Substitutions in a nanobody directed at BofL

The target was BofL, a protein from Caudoviricetes, the tailed phages, and the sequence used may be one domain of it. Its site combined strands and loops, with acidic side chains alongside a tyrosine-rich hydrophobic patch.

Target sequence: MRLYQAEHDNCEQYEDNYSYRENKVYTNKDNLIKRIKEEGYEEKRSGYLQDGYIYYHKDNIEDVPLFKEDMIIIHELEIVKENT

Starting nanobody: QVQLVETGGGLVQPGGSLRLSCTASGFIYGIRKMRWVRQAPGKGLEWLSGINLIIDRPTYADSVKGRFTISRDNAKNTLYLQMNSLQPDDTAVYFCAANKASETISPHGRRYMDYWGQGTQVTVSS

In silico complex, binder last:
Amino acid sequence: MRLYQAEHDNCEQYEDNYSYRENKVYTNKDNLIKRIKEEGYEEKRSGYLQDGYIYYHKDNIEDVPLFKEDMIIIHELEIVKENT
Amino acid sequence: QVQLVETGGGLVQPGGSLRLSCTASGFIYGIRKMRWVRQAPGKGLEWLSGINLIIDRPTYADSVKGRFTISRDNAKNTLYLQMNSLQPDDTAVYFCAANKASETISPHGRRYMDYWGQGTQVTVSS
């Protein structure tokens, strides 16, 4: 079973730098993407790493401490099988 | 895990220029942010410039805006700091630092750096 988790990064440098992972995980990646887009994020592709590096970006955020801007990266989590 | 190696330091006359390089090696997947920090003799660390590698956005401290330029060569995994109009008070050890995606919750984000280079000495003197 594959799980998906959003990570947030406030795009700040140095002392104001802050990032965290959501404590919710999704079994359906498309549902997570849908929620992210409904919250006003725009899907983008980074040139930093090769092929398939997708992130979600939102700016001009008001009234959220530390987050005037936010970048979301979706992580695929691997479940360790403990078969006997 | 990740090694950062700074080069390009040296002695330069006032008004001169230097370009520092920082080459990253090892397991560099997940590095999101890189930055330059300096330490003058008898002083604390001073953040100079940083770059968000994902969105390719440089930032600068006010003290170096217009004189210093950060850039990156992704093919070489190398970060640069072009330093122009150097003055004696720019004399310091210059460090490259990199940050991976954080697994740690820190509500105030104080100087949380995953990896540091050894530093390179820059001396501005007649």
């Amino acid at each position: 079973m594959r799980l998906y988790q959003a990570e947030h990064d406030n795009c700040e440098q140095y002392e104001d730098n802050y990032s965290y992972r959501e404590n919710k995980v999704y079994t359906n990646k498309d549902n997570l993407i849908k929620r992210i887009k409904e919250e006003g994020y725009e899907e983008k592709r980074s040139g930093y790493l090769q092929d398939g590096y997708i992130y979600y970006h939102k700016d001009n955020i008001e009234d959220v401490p530390l987050f005037k801007e936010d970048m979301i990266i979706i992580h695929e989590l691997e479940i360790v099988k403990e078969n006997t | 895990q990740v090694q950062l190696v700074e080069t390009g330091g040296g002695l330069v006359q006032p008004g001169g220029s230097l370009r520092l390089s920082c080459t990253a090696s090892g397991f560099i997947y997940g590095i999101r942010k890189m930055r330059w920090v300096r330490q003058a003799p008898g002083k604390g660390l001073e953040w100079l410039s940083g770059i968000n590698l994902i969105i390719d956005r440089p930032t600068y401290a006010d003290s170096v805006k217009g004189r210093f330029t950060i850039s990156r060569d992704n093919a070489k995994n190398t970060l640069y700091l072009q330093m122009n109009s150097l003055q004696p008070d720019d004399t310091a050890v210059y460090f490259c630092a990199a940050n991976k995606a954080s697994e740690t919750i820190s509500p105030h984000g104080r100087r949380y750096m995953d990896y540091w280079g050894q530093g390179t000495q820059v001396t501005v003197s007649s």

All structures and binding effects described here were computed, not measured. Numbering runs sequentially along each chain and follows no antibody scheme.

In the starting model, CDR1 residues Arg32 and Lys33 formed salt bridges with target Glu7 and Asp9. In CDR2, Ile54 lay against target Tyr48, Tyr53, Tyr55 and Met71, and Arg57 paired with target Glu69. Each candidate was made from and compared with the incumbent, the best design so far.

The first candidate, T104P in CDR3, was computed to be neutral and was not kept. Threonine had only grazed target Ser19, and proline found no steady partner. Contacts appeared elsewhere, including binder Ile28 against target Leu49, without a net benefit.

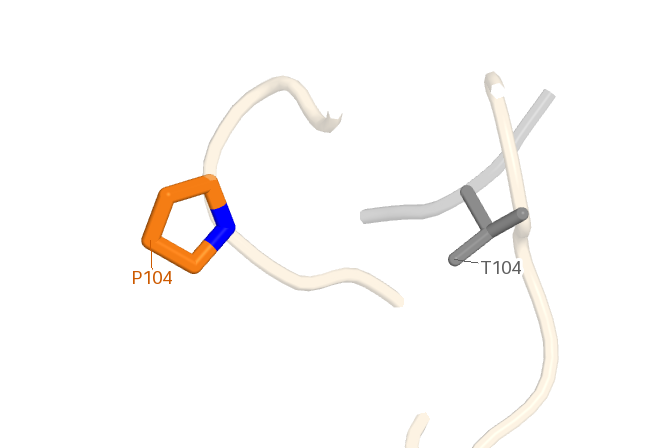
T104P is shown with the old side chain gray and the new one orange, with no target residue (blue in close-ups) near enough to draw. The close-ups each come from a single predicted structure, whose polar contacts are dashed; only those that persist from model to model count as bonds in the text.

Combining S102P with T104P outperformed the starting design in silico and gave a new incumbent. Binder Ser102 had hardly reached the target, whereas Pro102 rested against target Glu7, Ser19, Tyr20 and Arg21 and hydrogen-bonded to Arg21 through its backbone. Binder Pro104 contacted target Gln5, Arg21 and Leu77. Since T104P alone was neutral, the gain probably depended on Pro102, whose ring may have steadied the loop against the strand.

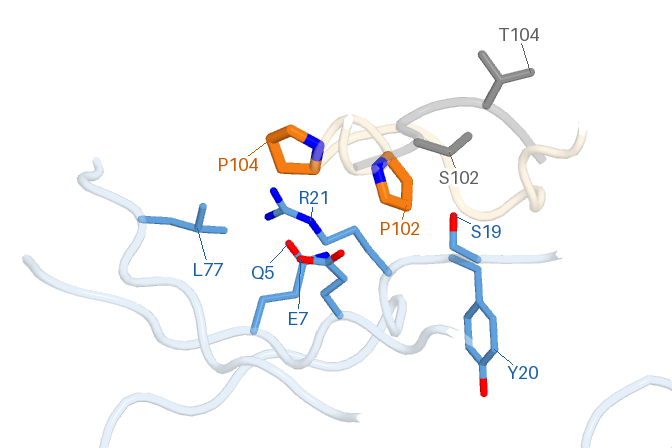
S102P and T104P are shown with target Gln5, Glu7, Ser19, Tyr20, Arg21 and Leu77.

R111P, also in CDR3, was computed to be strongly unfavorable and was dropped. Arginine had leaned on target Tyr18 and made a backbone hydrogen bond to target Asn17, while the candidate could not be placed reliably. Proline lacks an amide hydrogen and restricts the backbone, either of which could have disrupted this stretch.

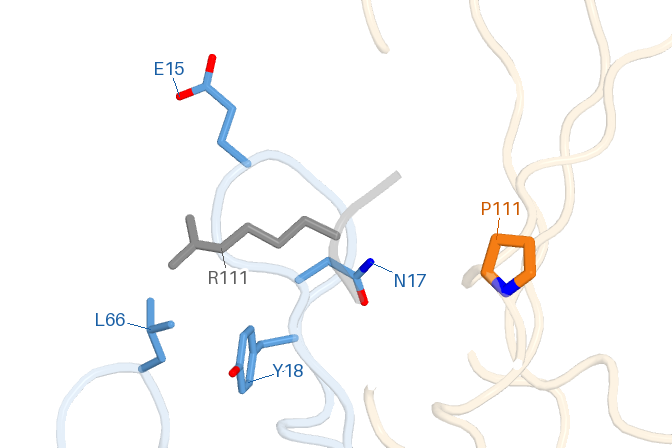
R111P is overlaid on the earlier pose beside target Glu15, Asn17, Tyr18 and Leu66.

The candidate carrying G50T in CDR2 and R111H underperformed by a wide margin in silico. No dependable binding mode emerged. Histidine may have been a poor replacement for arginine against target Tyr18, or threonine may have crowded the spot where glycine skimmed target Gln13.

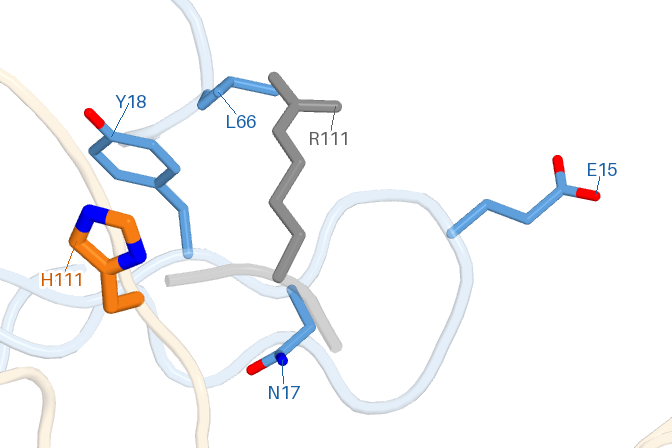
R111H is overlaid on the earlier pose near target Glu15, Asn17, Tyr18 and Leu66.

R35V in CDR1 with N52R in CDR2 was expected to hurt, so the incumbent stood. Binder Arg35 had hydrogen-bonded to the backbone of target Gln13, which a valine side chain cannot do. Binder Asn52 had lightly touched target Asp9, Cys11, Gln13 and Met71, where arginine may have been too bulky. The new placement was too uncertain to separate these explanations.

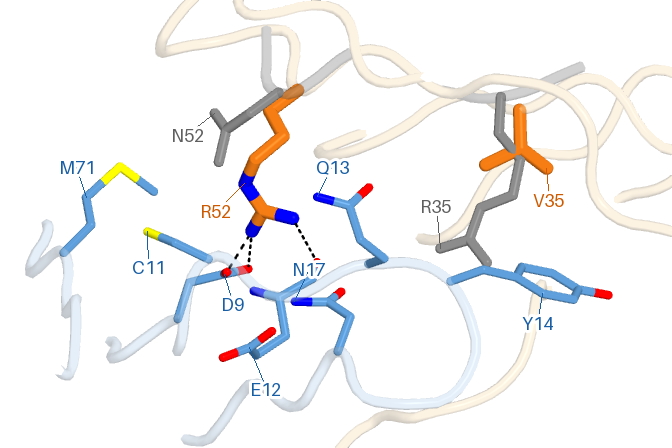
N52R and R35V are shown with target Asp9, Cys11, Gln13, Tyr14 and Met71.

P104T with G109P was computed to be favorable, and this candidate became the incumbent. The restored Thr104 traded proline's contacts for a backbone-to-backbone hydrogen bond with target Arg21. Binder Pro109 lay against target Tyr18, where glycine had made a backbone hydrogen bond, and binder Ile105 and Pro107 gained contacts with target Asn23 and Tyr18, respectively. Proline rings suit aromatic faces, but neither substitution could be credited alone.

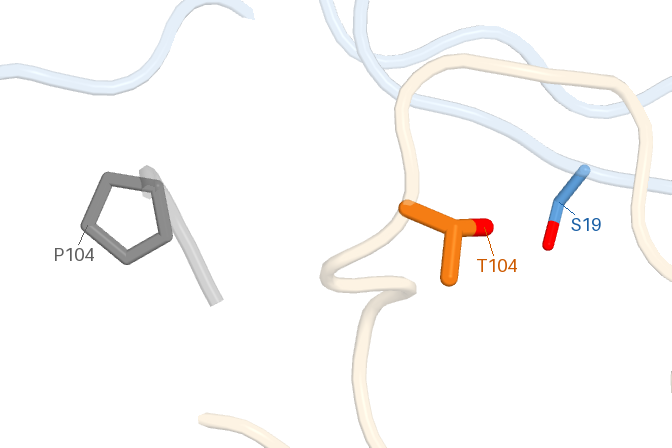
P104T is shown near target Ser19, with the old binder overlaid on the new pose.

Y29L and R35K, both in CDR1, underperformed badly in silico and were discarded. Binder Tyr29 had contacted target Leu49 and Tyr53, and binder Arg35 now lay on target Tyr14. The candidate had no trustworthy pose, perhaps because leucine and lysine lack the flat surfaces of the groups they replaced.

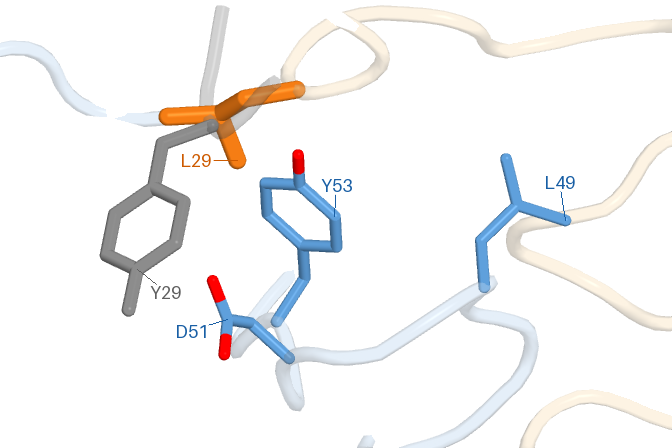
Y29L is shown with target Leu49, Asp51 and Tyr53.

R57Y in CDR2 with R110A in CDR3 was computed to be unfavorable. Binder Tyr57 made no lasting contact, forfeiting the salt bridge to target Glu69 and a hydrogen bond to target Cys11. Binder Ala110 kept the backbone pairing with target Asn17 but lost arginine's contacts with Tyr18 and Ser19. Either loss could have mattered.

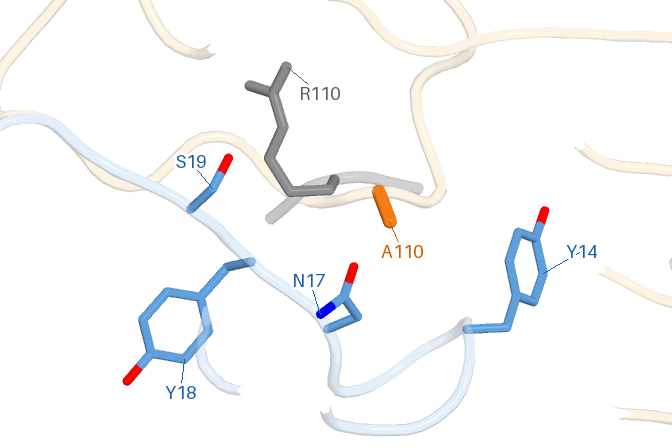
R110A is shown with target Tyr14, Asn17, Tyr18 and Ser19.

I55L in CDR2 with S106L in CDR3 roughly matched the incumbent in silico and was not adopted. Leu55 preserved isoleucine's packing against target Cys11, Tyr55 and Met71 and added His57. Binder position 106 stayed at the fringe of the interface, while the nearby prolines lost contact with target Tyr18.

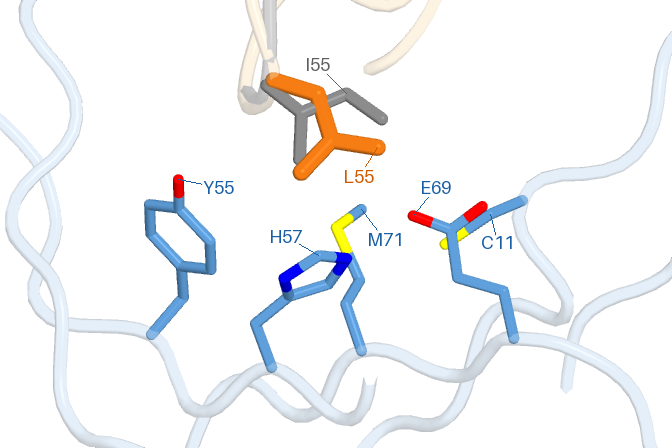
I55L is shown with target Cys11, Tyr55, His57, Glu69 and Met71.

Together, R57E and T104G were expected to hurt greatly. The complex could not be modelled with confidence. Glutamate put a negative charge where arginine had paired with target Glu69, suggesting repulsion, and glycine may have loosened the backbone that bonded to target Arg21.

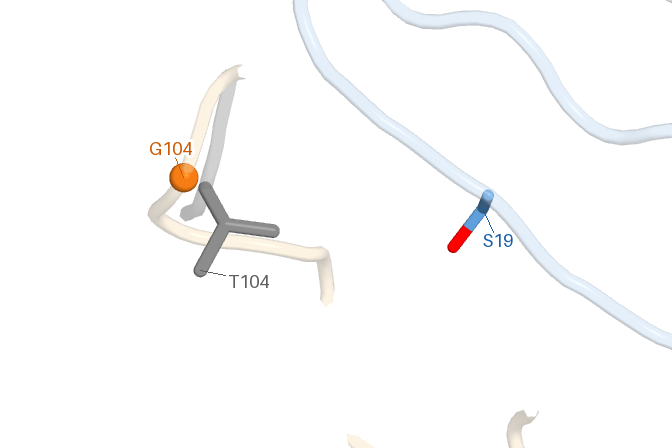
T104G is shown with target Ser19.

S106T made no appreciable computed difference and was left behind. Like serine, threonine merely brushed target Ser19 and Tyr20, suggesting that this side chain contributed little.

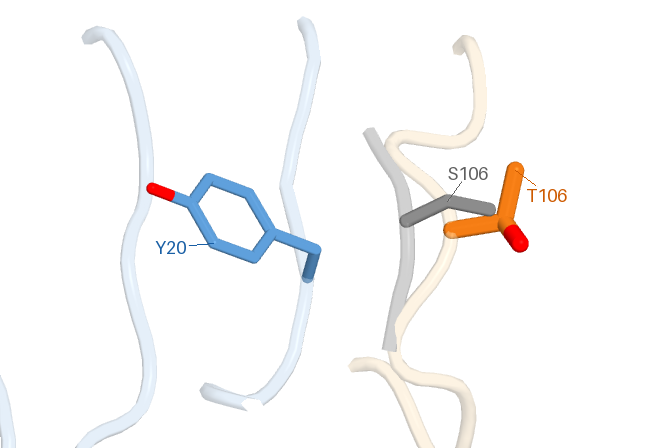
S106T is shown with target Tyr20.

I55V with S106G was computed to be highly unfavorable. The shorter valine kept target Tyr55 but no longer reached Cys11 or Met71. Binder Gly106 gained a backbone hydrogen bond with target Arg21, yet CDR1 lost contacts with target Tyr48, Leu49 and Tyr53. An underfilled hydrophobic patch and a more flexible CDR3 were both plausible causes.

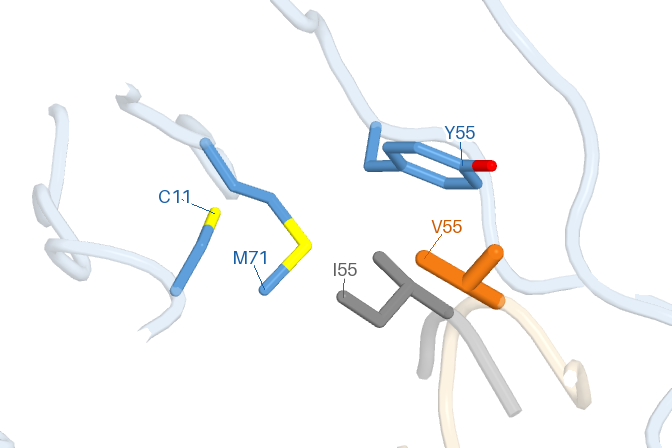
I55V is shown with target Cys11, Tyr55 and Met71.

T59S in CDR2 outperformed the incumbent in silico and replaced it. Both threonine and serine sat against target Gln13, so the contacts did not explain why removing a methyl group helped.

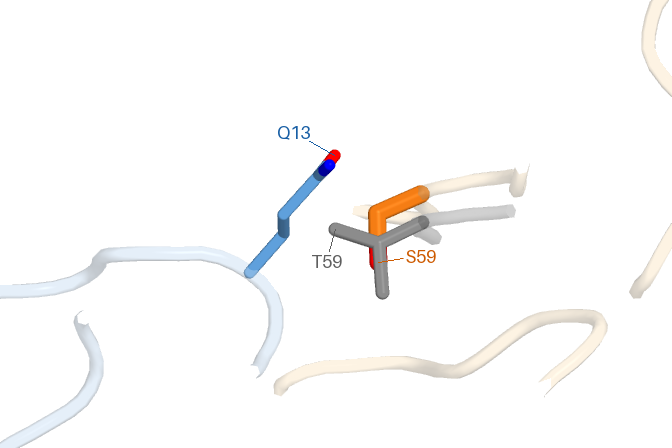
T59S is shown with target Gln13.

The candidate with I54D and R110S underperformed severely in silico. It had no reliable placement. Binder Ile54 had nestled among target Tyr53, Tyr55, Met71 and Ile73, where burying a charged aspartate would probably be costly. Serine at binder position 110 may also have been too short to replace arginine along target Asn17, Tyr18 and Ser19.

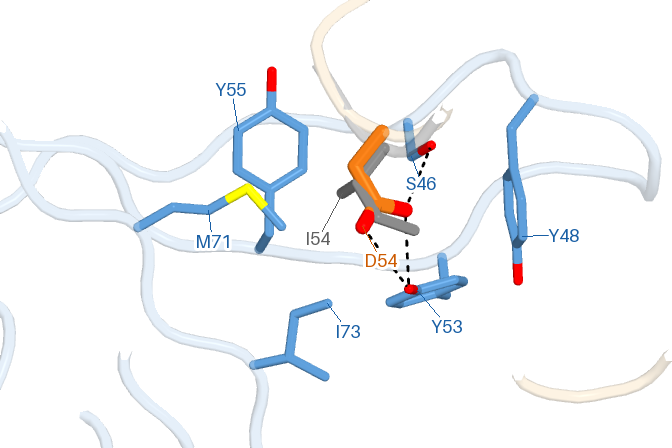
I54D is shown with target Ser46, Tyr48, Tyr53, Tyr55, Met71 and Ile73.

S59T, together with M113K in CDR3, was expected to hurt substantially and was rejected. Thr59 only grazed target Gln13, and Lys113 lost methionine's packing against target Tyr14. The binder shifted, and its Ile28 and Tyr29 lost contacts. Undoing T59S probably explained part of the decline, and placing a charge beside the aromatic ring may have added to it.

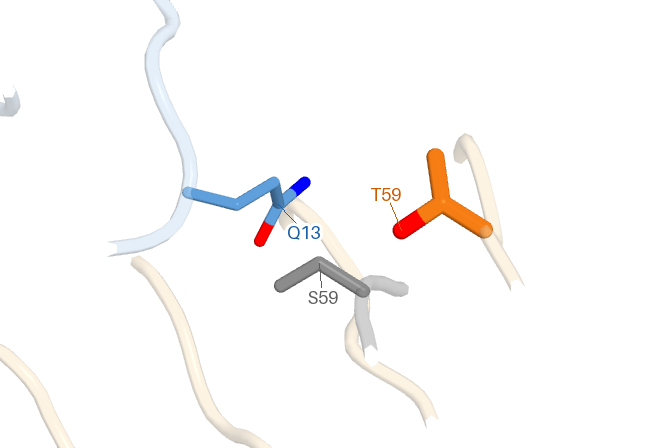
S59T is shown with target Gln13.

I105F in CDR3 came out about level in silico, leaving the incumbent in place. Phenylalanine retained the contact with target Asn23 and also reached Arg21, but the broader contact brought no predicted advantage.

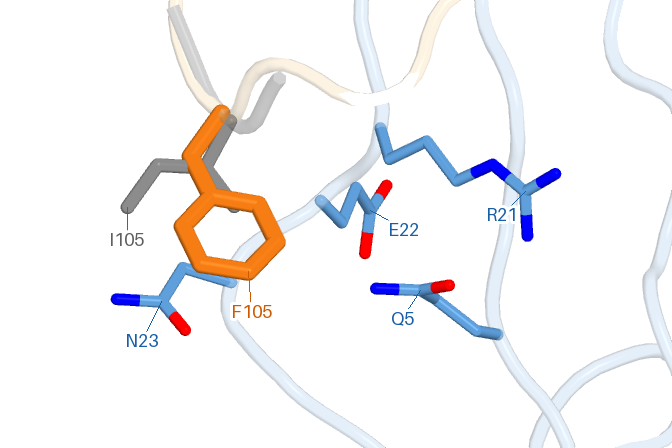
I105F is shown with target Gln5, Arg21, Glu22 and Asn23.

K33R in CDR1 was expected neither to help nor to hurt, and was not retained. Arginine preserved the salt bridge to target Asp9 and the hydrogen bond to Asn17, and also bonded to the backbone of target Glu12. Either positive side chain seemed to serve.

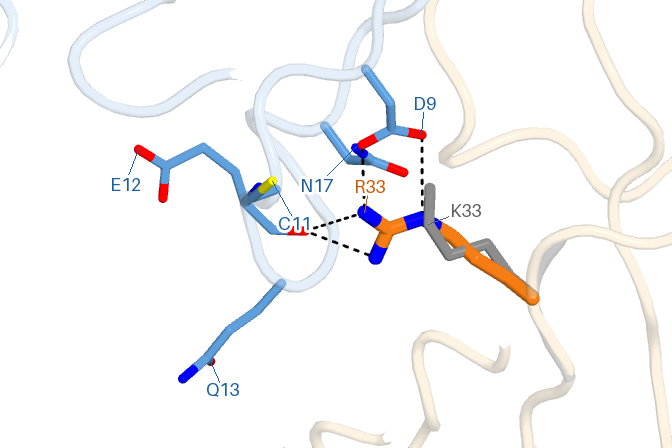
K33R is shown with target Asp9, Cys11, Glu12, Gln13 and Asn17.

The best design overall carried T59S, S102P and G109P, with position 104 back at its original threonine. It far outperformed the starting nanobody in silico.

Final nanobody: QVQLVETGGGLVQPGGSLRLSCTASGFIYGIRKMRWVRQAPGKGLEWLSGINLIIDRPSYADSVKGRFTISRDNAKNTLYLQMNSLQPDDTAVYFCAANKAPETISPHPRRYMDYWGQGTQVTVSS

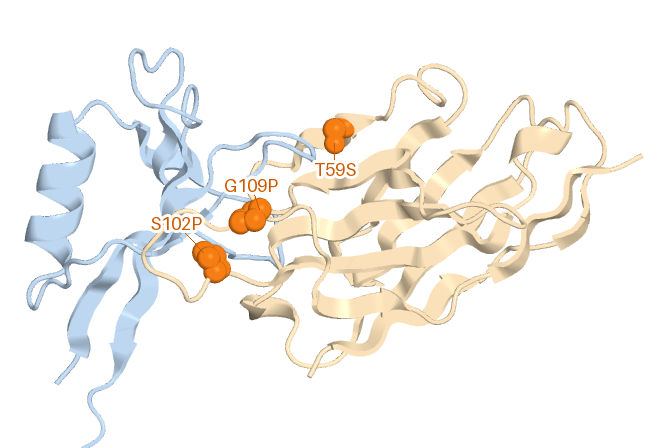
The final complex is shown with the target pale blue, the binder pale orange and the side chains changed by T59S, S102P and G109P as orange spheres.

The predictions favored a CDR3 that ran along target residues Asn17 to Arg21, pairing backbone to backbone through binder Thr104, His108 and Arg110. Proline suited binder position 102 and was part of an improved pair at 109, while Met113 covered target Tyr14. In CDR2, they favored hydrophobic bulk, with isoleucine at 54 and isoleucine or perhaps leucine at 55 against target Tyr55 and Met71, and a small serine at 59. Positive side chains at binder positions 32, 33 and 57 matched target Glu7, Asp9 and Glu69, while added bulk at binder positions 105 and 106 offered no evident gain.

The clearest thing to avoid was proline at binder position 111. Less certainly, because the substitutions came in pairs, the predictions disfavored charge at binder positions 54 and 113, a smaller side chain at 55, glycine at 104 or 106, and replacing the binder's Tyr29, Arg35, Arg57 or Arg110.